# Designing a minibinder against an OmpA-like domain

The target is an OmpA-like domain-containing protein from a Deltaproteobacteria bacterium. Its binding site is an arginine-rich helix and the loops beside it.

Target sequence: MRATVSIVTVLASLSMSACSMTTAILHEDSPVQVAAARPAGPEPEPPSRVTMEAERIRVDEKIHFETASADISSDSDSLLREIAQVMNDNAHVRKVRIEGHTDNQGAARYNLDLSRRRARAVVARLVENGVAAERLEAAGYGLRRPVETNDTDAGRAANRRVEFNITEQDEAAADEQTSGGAQ

Starting minibinder, 65 residues: NPEFDALSQAEPSEVYELFLDEYKRRKEAEGESFEDDDDLIDHVERDPEGKRLKGEVARRWKAAQ

Predicted starting complex, target first:
């Protein structure tokens, strides 16, 4: 029976030659599974800090920067990962503009430059967290677009912000959504 | 440069204004013009000389602290 001898010879040869990975791949791979039945009761999800809305991403915490800097504080690392996750869970959102804003303290040109640099730093961090770069754009407006009065500490704090505005999204996924005049 | 000699007492925004005014002055002497502050800052960001001058002013400011 020449077939039996040939099979044994072929296995030995292949094991030695090229497929040290392939034919010698008899993985000791069958793990012994310990069956541990744990009841998976419903666990309430923590409140989300990041919510996809129709025209923006709502972020309920501030992104923190080092003083007078575009360097993002490490305290904001988990928040930026959550923002990236929300974007990647919502592939129909094609483009988000990251907008930097300041209060009215300091020179207008300085604030314009700072806000632009901060927006780019946020974009860079979102790309590092797995958001495709073509889905992101950065803009900075300095003190030009207040949302509250600059006459109070609370109003100035509200103006010191980063916004996440949806500028392009799939019409096929949200065909009922015609917001062409919503600017 | 007398403007740089006063740097030890300047706030970061004042240092930035000194840099930006000097950059604009040099480029205008070369025949360039800028429509607004966004255009000026865009030029700084794309121009290796703009980045170098910004770094030079920032280094002098830090050394004066």
């Amino acid at each position: 029976m020449r077939a039996t001898v040939s099979i044994v010879t072929v296995l030995a040869s292949l094991s030695m030659s090229a497929c040290s990975m392939t034919t010698a791949i008899l993985h000791e791979d069958s793990p012994v599974q310990v069956a541990a039945a744990r009841p998976a009761g419903p666990e309430p999800e923590p409140p989300s800090r990041v919510t996809m809305e129709a025209e923006r991403i709502r972020v309920d915490e501030k992104i923190h920067f080092e003083t007078a800097s575009a360097d993002i504080s490490s305290d904001s690392d988990s928040l930026l990962r959550e923002i990236a996750q929300v974007m990647n869970d919502n592939a129909h959102v094609r483009k988000v503009r990251i907008e930097g804003h300041t209060d009215n303290q300091g020179a207008a040109r300085y604030n314009l430059d700072l806000s632009r640099r901060r927006a780019r730093a946020v974009v860079a961090r979102l790309v590092e967290n797995g958001v495709a770069a073509e889905r992101l754009e950065a803009a900075g407006y300095g003190l030009r677009r207040p949302v509250e009065t600059n006459d109070t500490d609370a109003g100035r704090a509200a103006n010191r912000r980063v916004e996440f505005n949806i500028t392009e999204q799939d019409e096929a996924a949200a065909d009922e959504q015609t917001s062409g005049g919503a600017q | 440069n007398p403007e740089f000699d006063a740097l030890s007492q300047a706030e970061p925004s004042e240092v930035y204004e000194l840099f930006l005014d000097e950059y604009k002055r040099r480029k205008e002497a070369e025949g360039e013009s800028f429509e607004d502050d966004d255009d000026l800052i865009d030029h700084v960001e794309r121009d290796p000389e703009g980045k170098r001058l910004k770094g030079e002013v920032a280094r002098r400011w830090k050394a004066a602290q």

All structures and changes in binding here come from computation, not experiment. Each step mutates the baseline, meaning the best design so far. Mutations always refer to the binder.

## The binder's second and third helices and the target's arginines

Step 1. Does the D38N and L40A variant gain or lose affinity for the target?

Result: It loses much of its predicted affinity. Binder D38 forms salt bridges with target R116 and R144, while binder L40 only grazes target R109. The variant cannot be placed reliably. Lost charge pairing is a plausible cause, but the smaller A40 could also loosen the binder's fold.

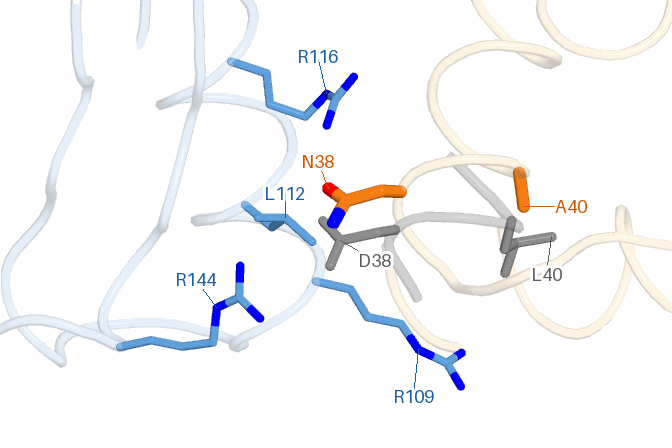
D38N and L40A near target R109, R116 and R144, with old side chains gray, new ones orange and target residues blue. Dashes in these pictures mark polar contacts in a single prediction; the description keeps to bonds found in a majority of the models.

Step 2. Would E17R be considered an affinity-maturing mutation?

Result: No, it severely erodes predicted affinity. Binder E17 rests against target A107 and R109 and forms a salt bridge with the latter. No dependable complex emerges with arginine, probably because attraction to R109 becomes repulsion.

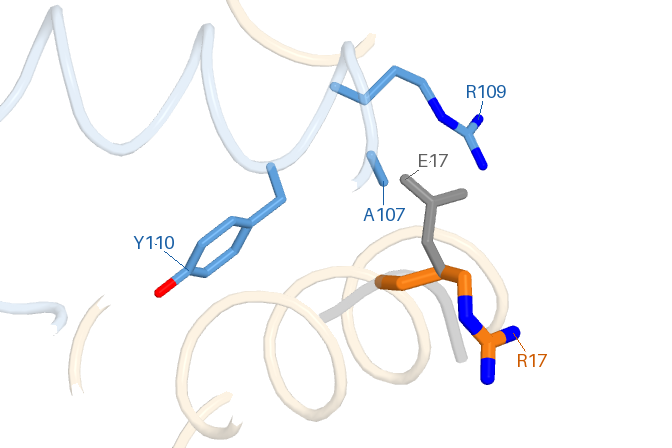
E17R beside target A107, R109 and Y110.

Step 3. Are D37N and I41R a gain-of-affinity pair?

Result: No, they sharply reduce computed affinity. Binder D37 touches target R109, and binder I41 lies across target L112, D113 and R116. The variant's placement is uncertain. Removing an acid and adding a base likely both suit this positive surface poorly.

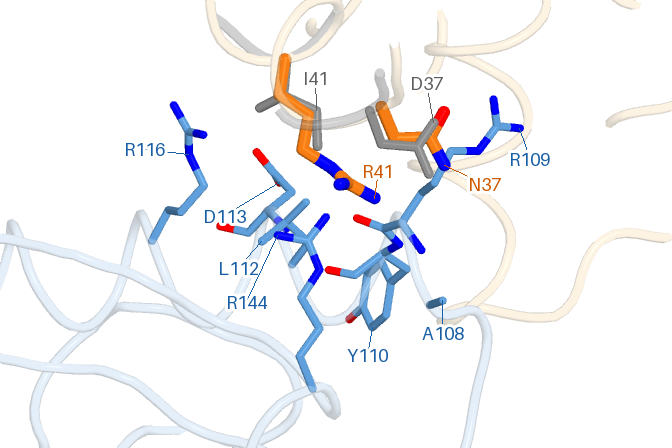
I41R and D37N near target R109, L112, D113 and R116.

Step 4. Does affinity rise or fall with L20V and D37Q?

Result: It is predicted to fall steeply. Binder L20 and D37 both lean on target R109, and the variant finds no convincing fit. Valine is shorter and less suited to helices, and glutamine removes a charge, so either could be responsible.

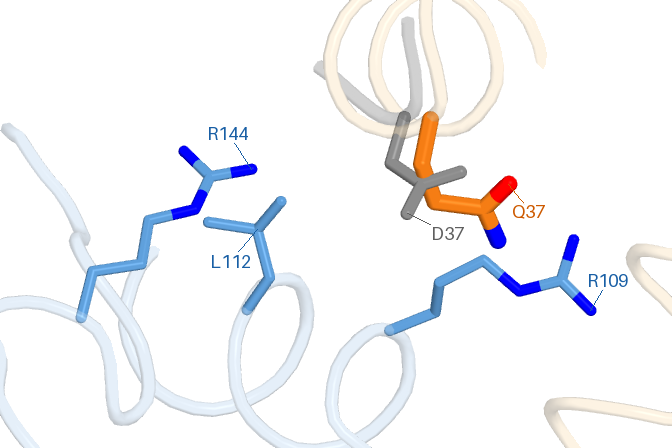
D37Q near target R109, L112 and R144.

Step 5. Would D21W with K54W mature affinity?

Result: No, modelled affinity erodes. Binder D21 pairs with target R109, and K54, on the binder's fourth helix, pairs with target D113 while sitting near target R117. Tryptophan can make neither salt bridge, which may explain the decline, though no reliable structure is available to check.

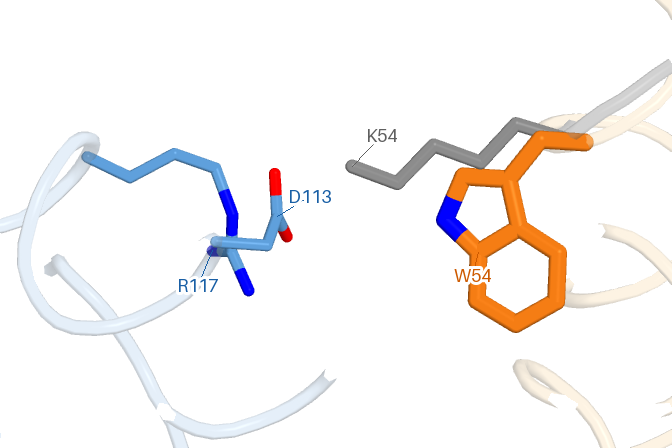
K54W beside target D113 and R117.

Step 6. Do I41Y and E45R bring a gain of affinity?

Result: No, they greatly reduce expected affinity, and the binding mode is unresolved. Binder E45 bridges to target R116 and R120, which would probably repel an arginine. Tyrosine may also be too bulky where binder I41 meets target L112, D113 and R116.

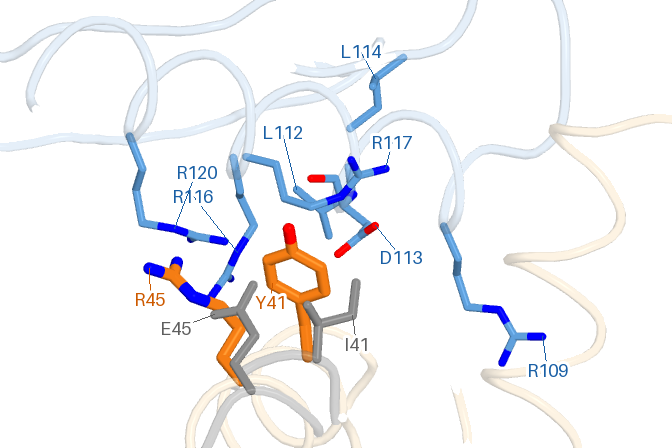
I41Y and E45R near target L112, D113, R116 and R120.

## The surface around target Y110

Step 7. Does the Y16M and E17Q variant gain or lose affinity?

Result: It suffers a large predicted loss and has no well-defined position on the target. Binder Y16 lays its ring against target R109, Y110 and D113. Methionine gives up that ring, and glutamine gives up the charge that pairs binder E17 with target R109. Either loss could matter.

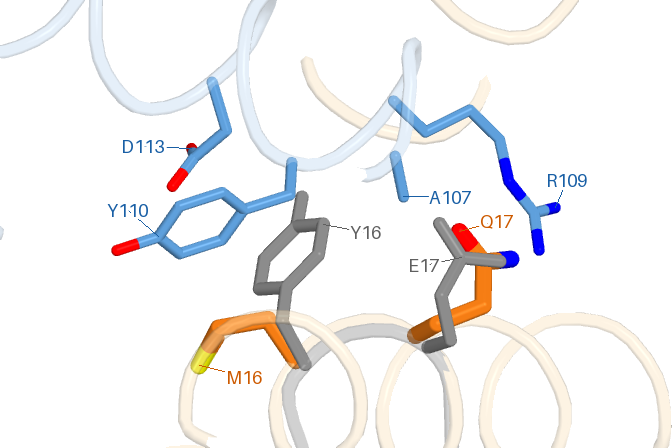
Y16M and E17Q beside target A107, R109, Y110 and D113.

Step 8. Would Y16F with E45D count as affinity-maturing?

Result: Yes, predicted affinity improves greatly, and this becomes the baseline. Binder F16 keeps tyrosine's contacts with target R109, Y110 and D113, without the hydroxyl. The shorter binder D45 retains the salt bridge to target R120 but drops the one to R116.

The binder also shifts. Its K54 settles against target D113, near the like-charged R120, and its K62 gains a salt bridge to target D71. A better overall seating may explain the gain, but neither mutation can be credited alone.

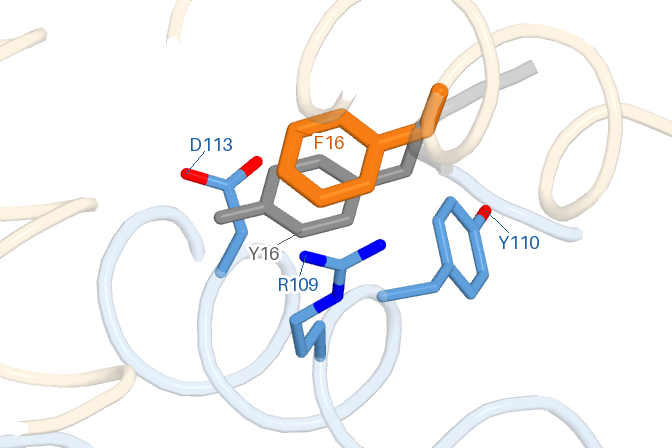
Y16F beside target R109, Y110 and D113.

Step 9. Are F16Y and D21E gain-of-affinity mutations together?

Result: No, they reduce computed affinity. Binder Y16 touches the same residues as F16, and binder E21 still pairs with target R109. However, the binder moves, and its K54 and K62 lose their newly gained contacts. The added hydroxyl, the longer acid or both may disturb the seating.

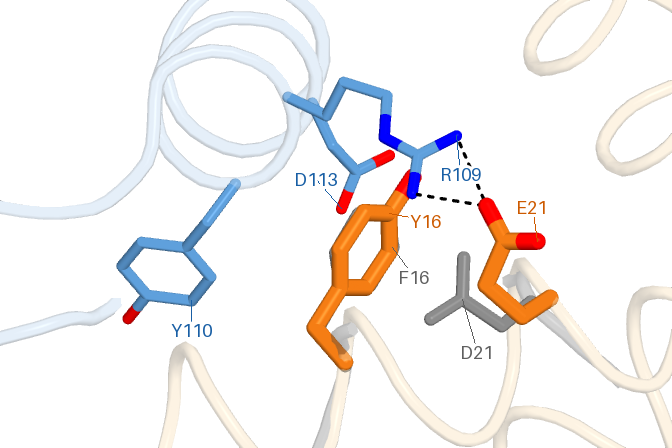
F16Y and D21E near target R109, Y110 and D113.

Step 10. Does S13N strengthen or weaken binding?

Result: It is predicted to weaken binding considerably. Binder N13 lies against target Y110 as serine does, but the binder shifts and again loses those K54 and K62 contacts. This suggests little room for a larger side chain.

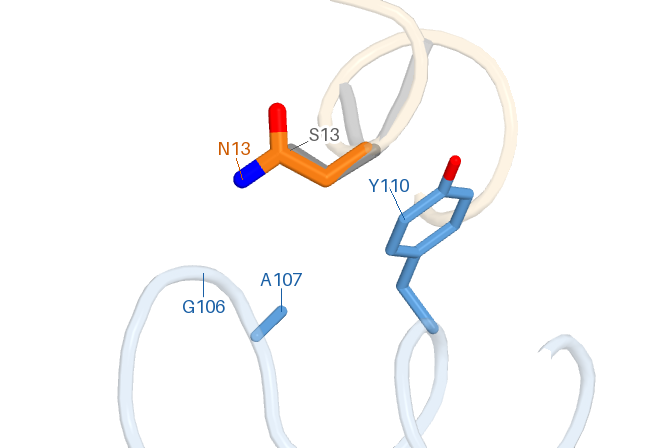
S13N beside target G106, A107 and Y110.

## The start of the binder's second helix and the target's loops

Step 11. Would Q9R with P12K be an affinity-maturing change?

Result: Yes, it matures modelled affinity, and both mutations join the baseline. Binder Q9 has no consistent partner, whereas R9 reaches target A68 and Q105, hydrogen bonding to the Q105 backbone and to N111. Binder K12 keeps proline's contact with target Y110 and donates a hydrogen bond to the backbone of target A68, which proline only touches.

As the binder repositions, its S13 gains a hydrogen bond to the target's A107 backbone, and its K54 leaves target D113 and R120. The new loop contacts appear to outweigh the lost salt bridge to D113.

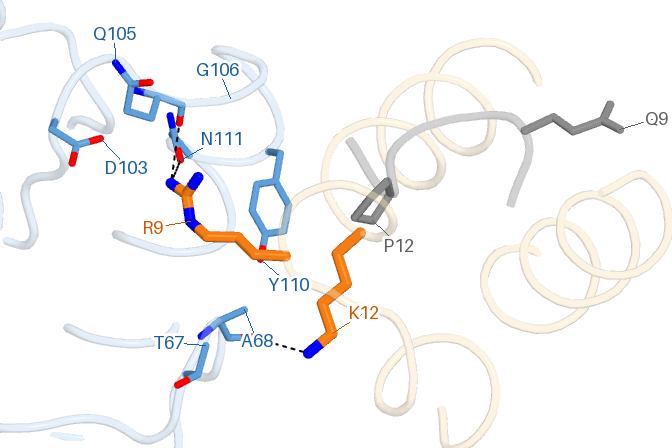
Q9R and P12K near target A68, Q105, Y110 and N111.

Step 12. Is A10E a gain-of-affinity mutation?

Result: Yes, predicted affinity improves, and A10E is carried forward. Neither side chain holds a contact with the target, so direct interactions do not explain the gain. Elsewhere, binder D45 adds a salt bridge to target R117. Extra negative charge may help at a distance.

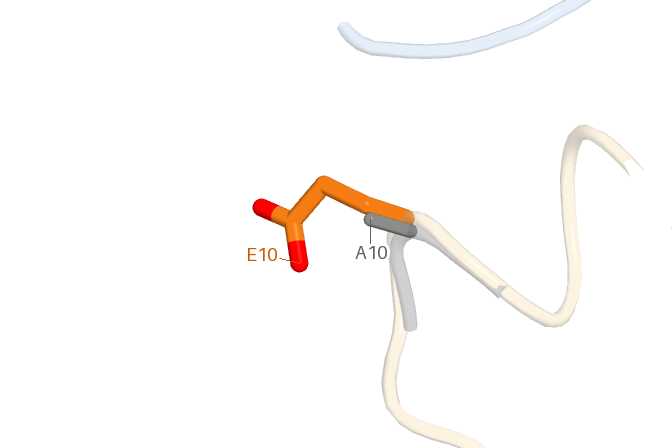
A10E on the binder, with no target residue close enough to draw.

Step 13. Does the R9Y variant gain or lose affinity?

Result: Neither; predicted affinity is about the same, and the baseline keeps R9. By now, binder R9 also forms a salt bridge with target D103. Tyrosine gives this up but keeps the target A68 contact and Q105 backbone hydrogen bond. It also lies against target Q105, G106 and Y110 and hydrogen bonds to N111, while binder F4 meets target Y110. The trade seems even.

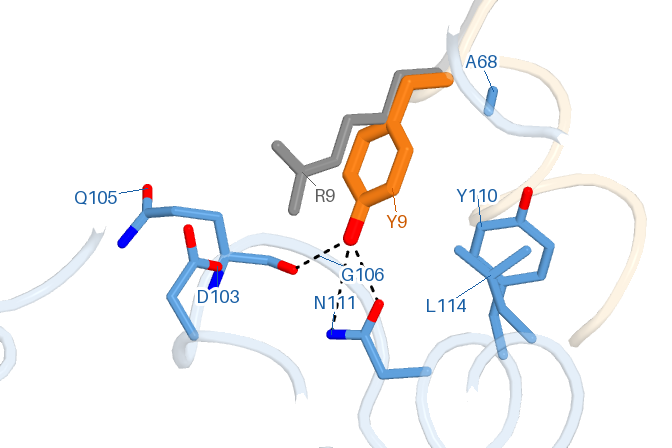
R9Y near target A68, D103, Q105, Y110 and N111.

## Along the target helix

Step 14. Would D38E be considered affinity-maturing?

Result: No, computed affinity stays roughly flat, so D38 remains. Binder E38 keeps the salt bridge to target R144, adds one to R116 and touches L112. Meanwhile, binder I41 and D45 lose their current contacts with target R116, which may cancel the benefit.

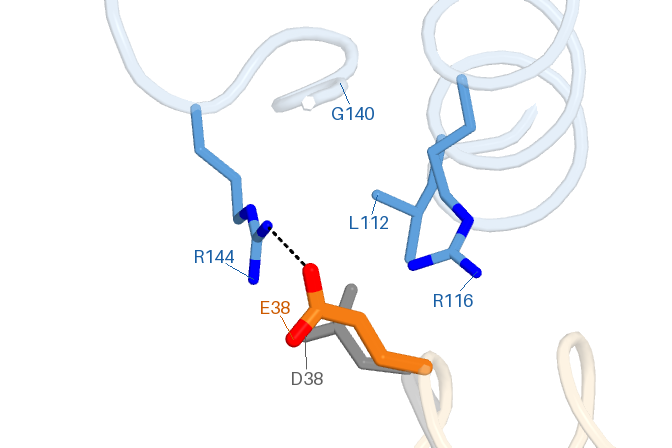
D38E near target L112, R116 and R144.

Step 15. Does E17I bring a gain of affinity?

Result: No, it drastically reduces predicted affinity, leaving no trustworthy bound structure. Isoleucine offers hydrophobic surface but cannot replace the salt bridge from binder E17 to target R109. Together with step 2, this suggests that the negative charge matters here.

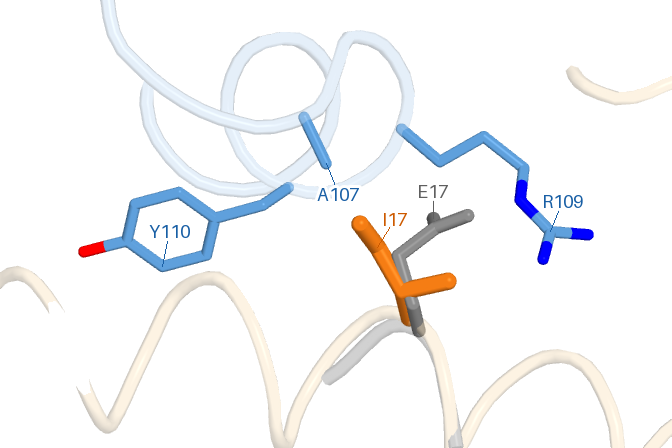
E17I beside target A107, R109 and Y110.

Step 16. Does affinity rise or fall with S13R and F16Y?

Result: It is expected to fall sharply, and the variant has no clear docking position. Binder S13 sits against target Y110 and hydrogen bonds to the A107 backbone, a space arginine probably overfills. The hydroxyl restored where binder F16 meets target R109, Y110 and D113 may contribute too.

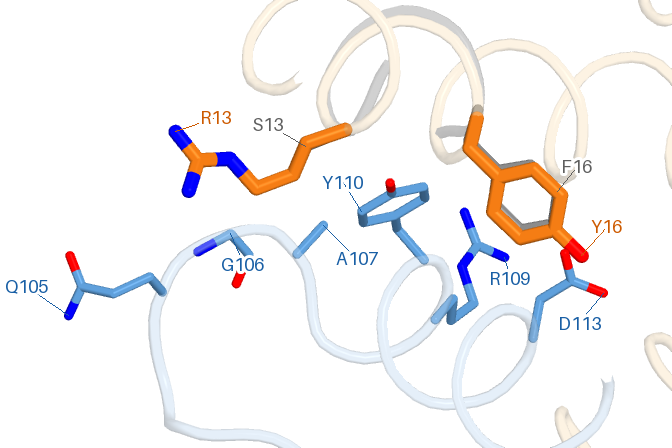
S13R and F16Y near target A107, R109, Y110 and D113.

## The whole interface

The best design is the baseline from step 12, carrying Q9R, A10E, P12K, Y16F and E45D. It is predicted to bind far better than the start, with a confidently modelled interface.

Final sequence: NPEFDALSREEKSEVFELFLDEYKRRKEAEGESFEDDDDLIDHVDRDPEGKRLKGEVARRWKAAQ

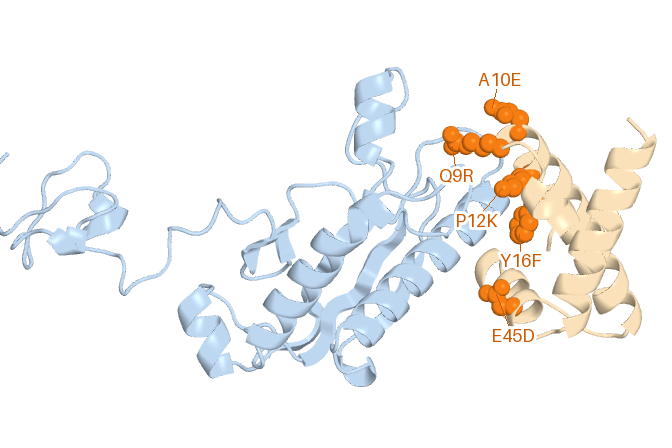
The final complex, with the target pale blue, the binder pale orange and side chains that differ from the start as orange spheres.

What does this target want from a binder? The predictions favor acids facing its arginines: binder E17 and D21 at target R109, aspartate or glutamate at binder position 38 for target R144, and binder D42 and D45 along target R116, R117 and R120. Between these, they favor hydrophobic packing by binder F16, L20 and I41, although none of those positions is mutated alone.

Toward the target's loops, the predictions favor a small serine at binder position 13 and long hydrogen-bond donors nearby: arginine or tyrosine at 9, together with lysine at 12. Glutamate at 10 appears to help indirectly.

They argue most directly against enlarging binder position 13 or removing the acid at 17. Paired mutations also caution against neutralizing or reversing the other interface acids, adding bulk at 41 and restoring tyrosine at 16.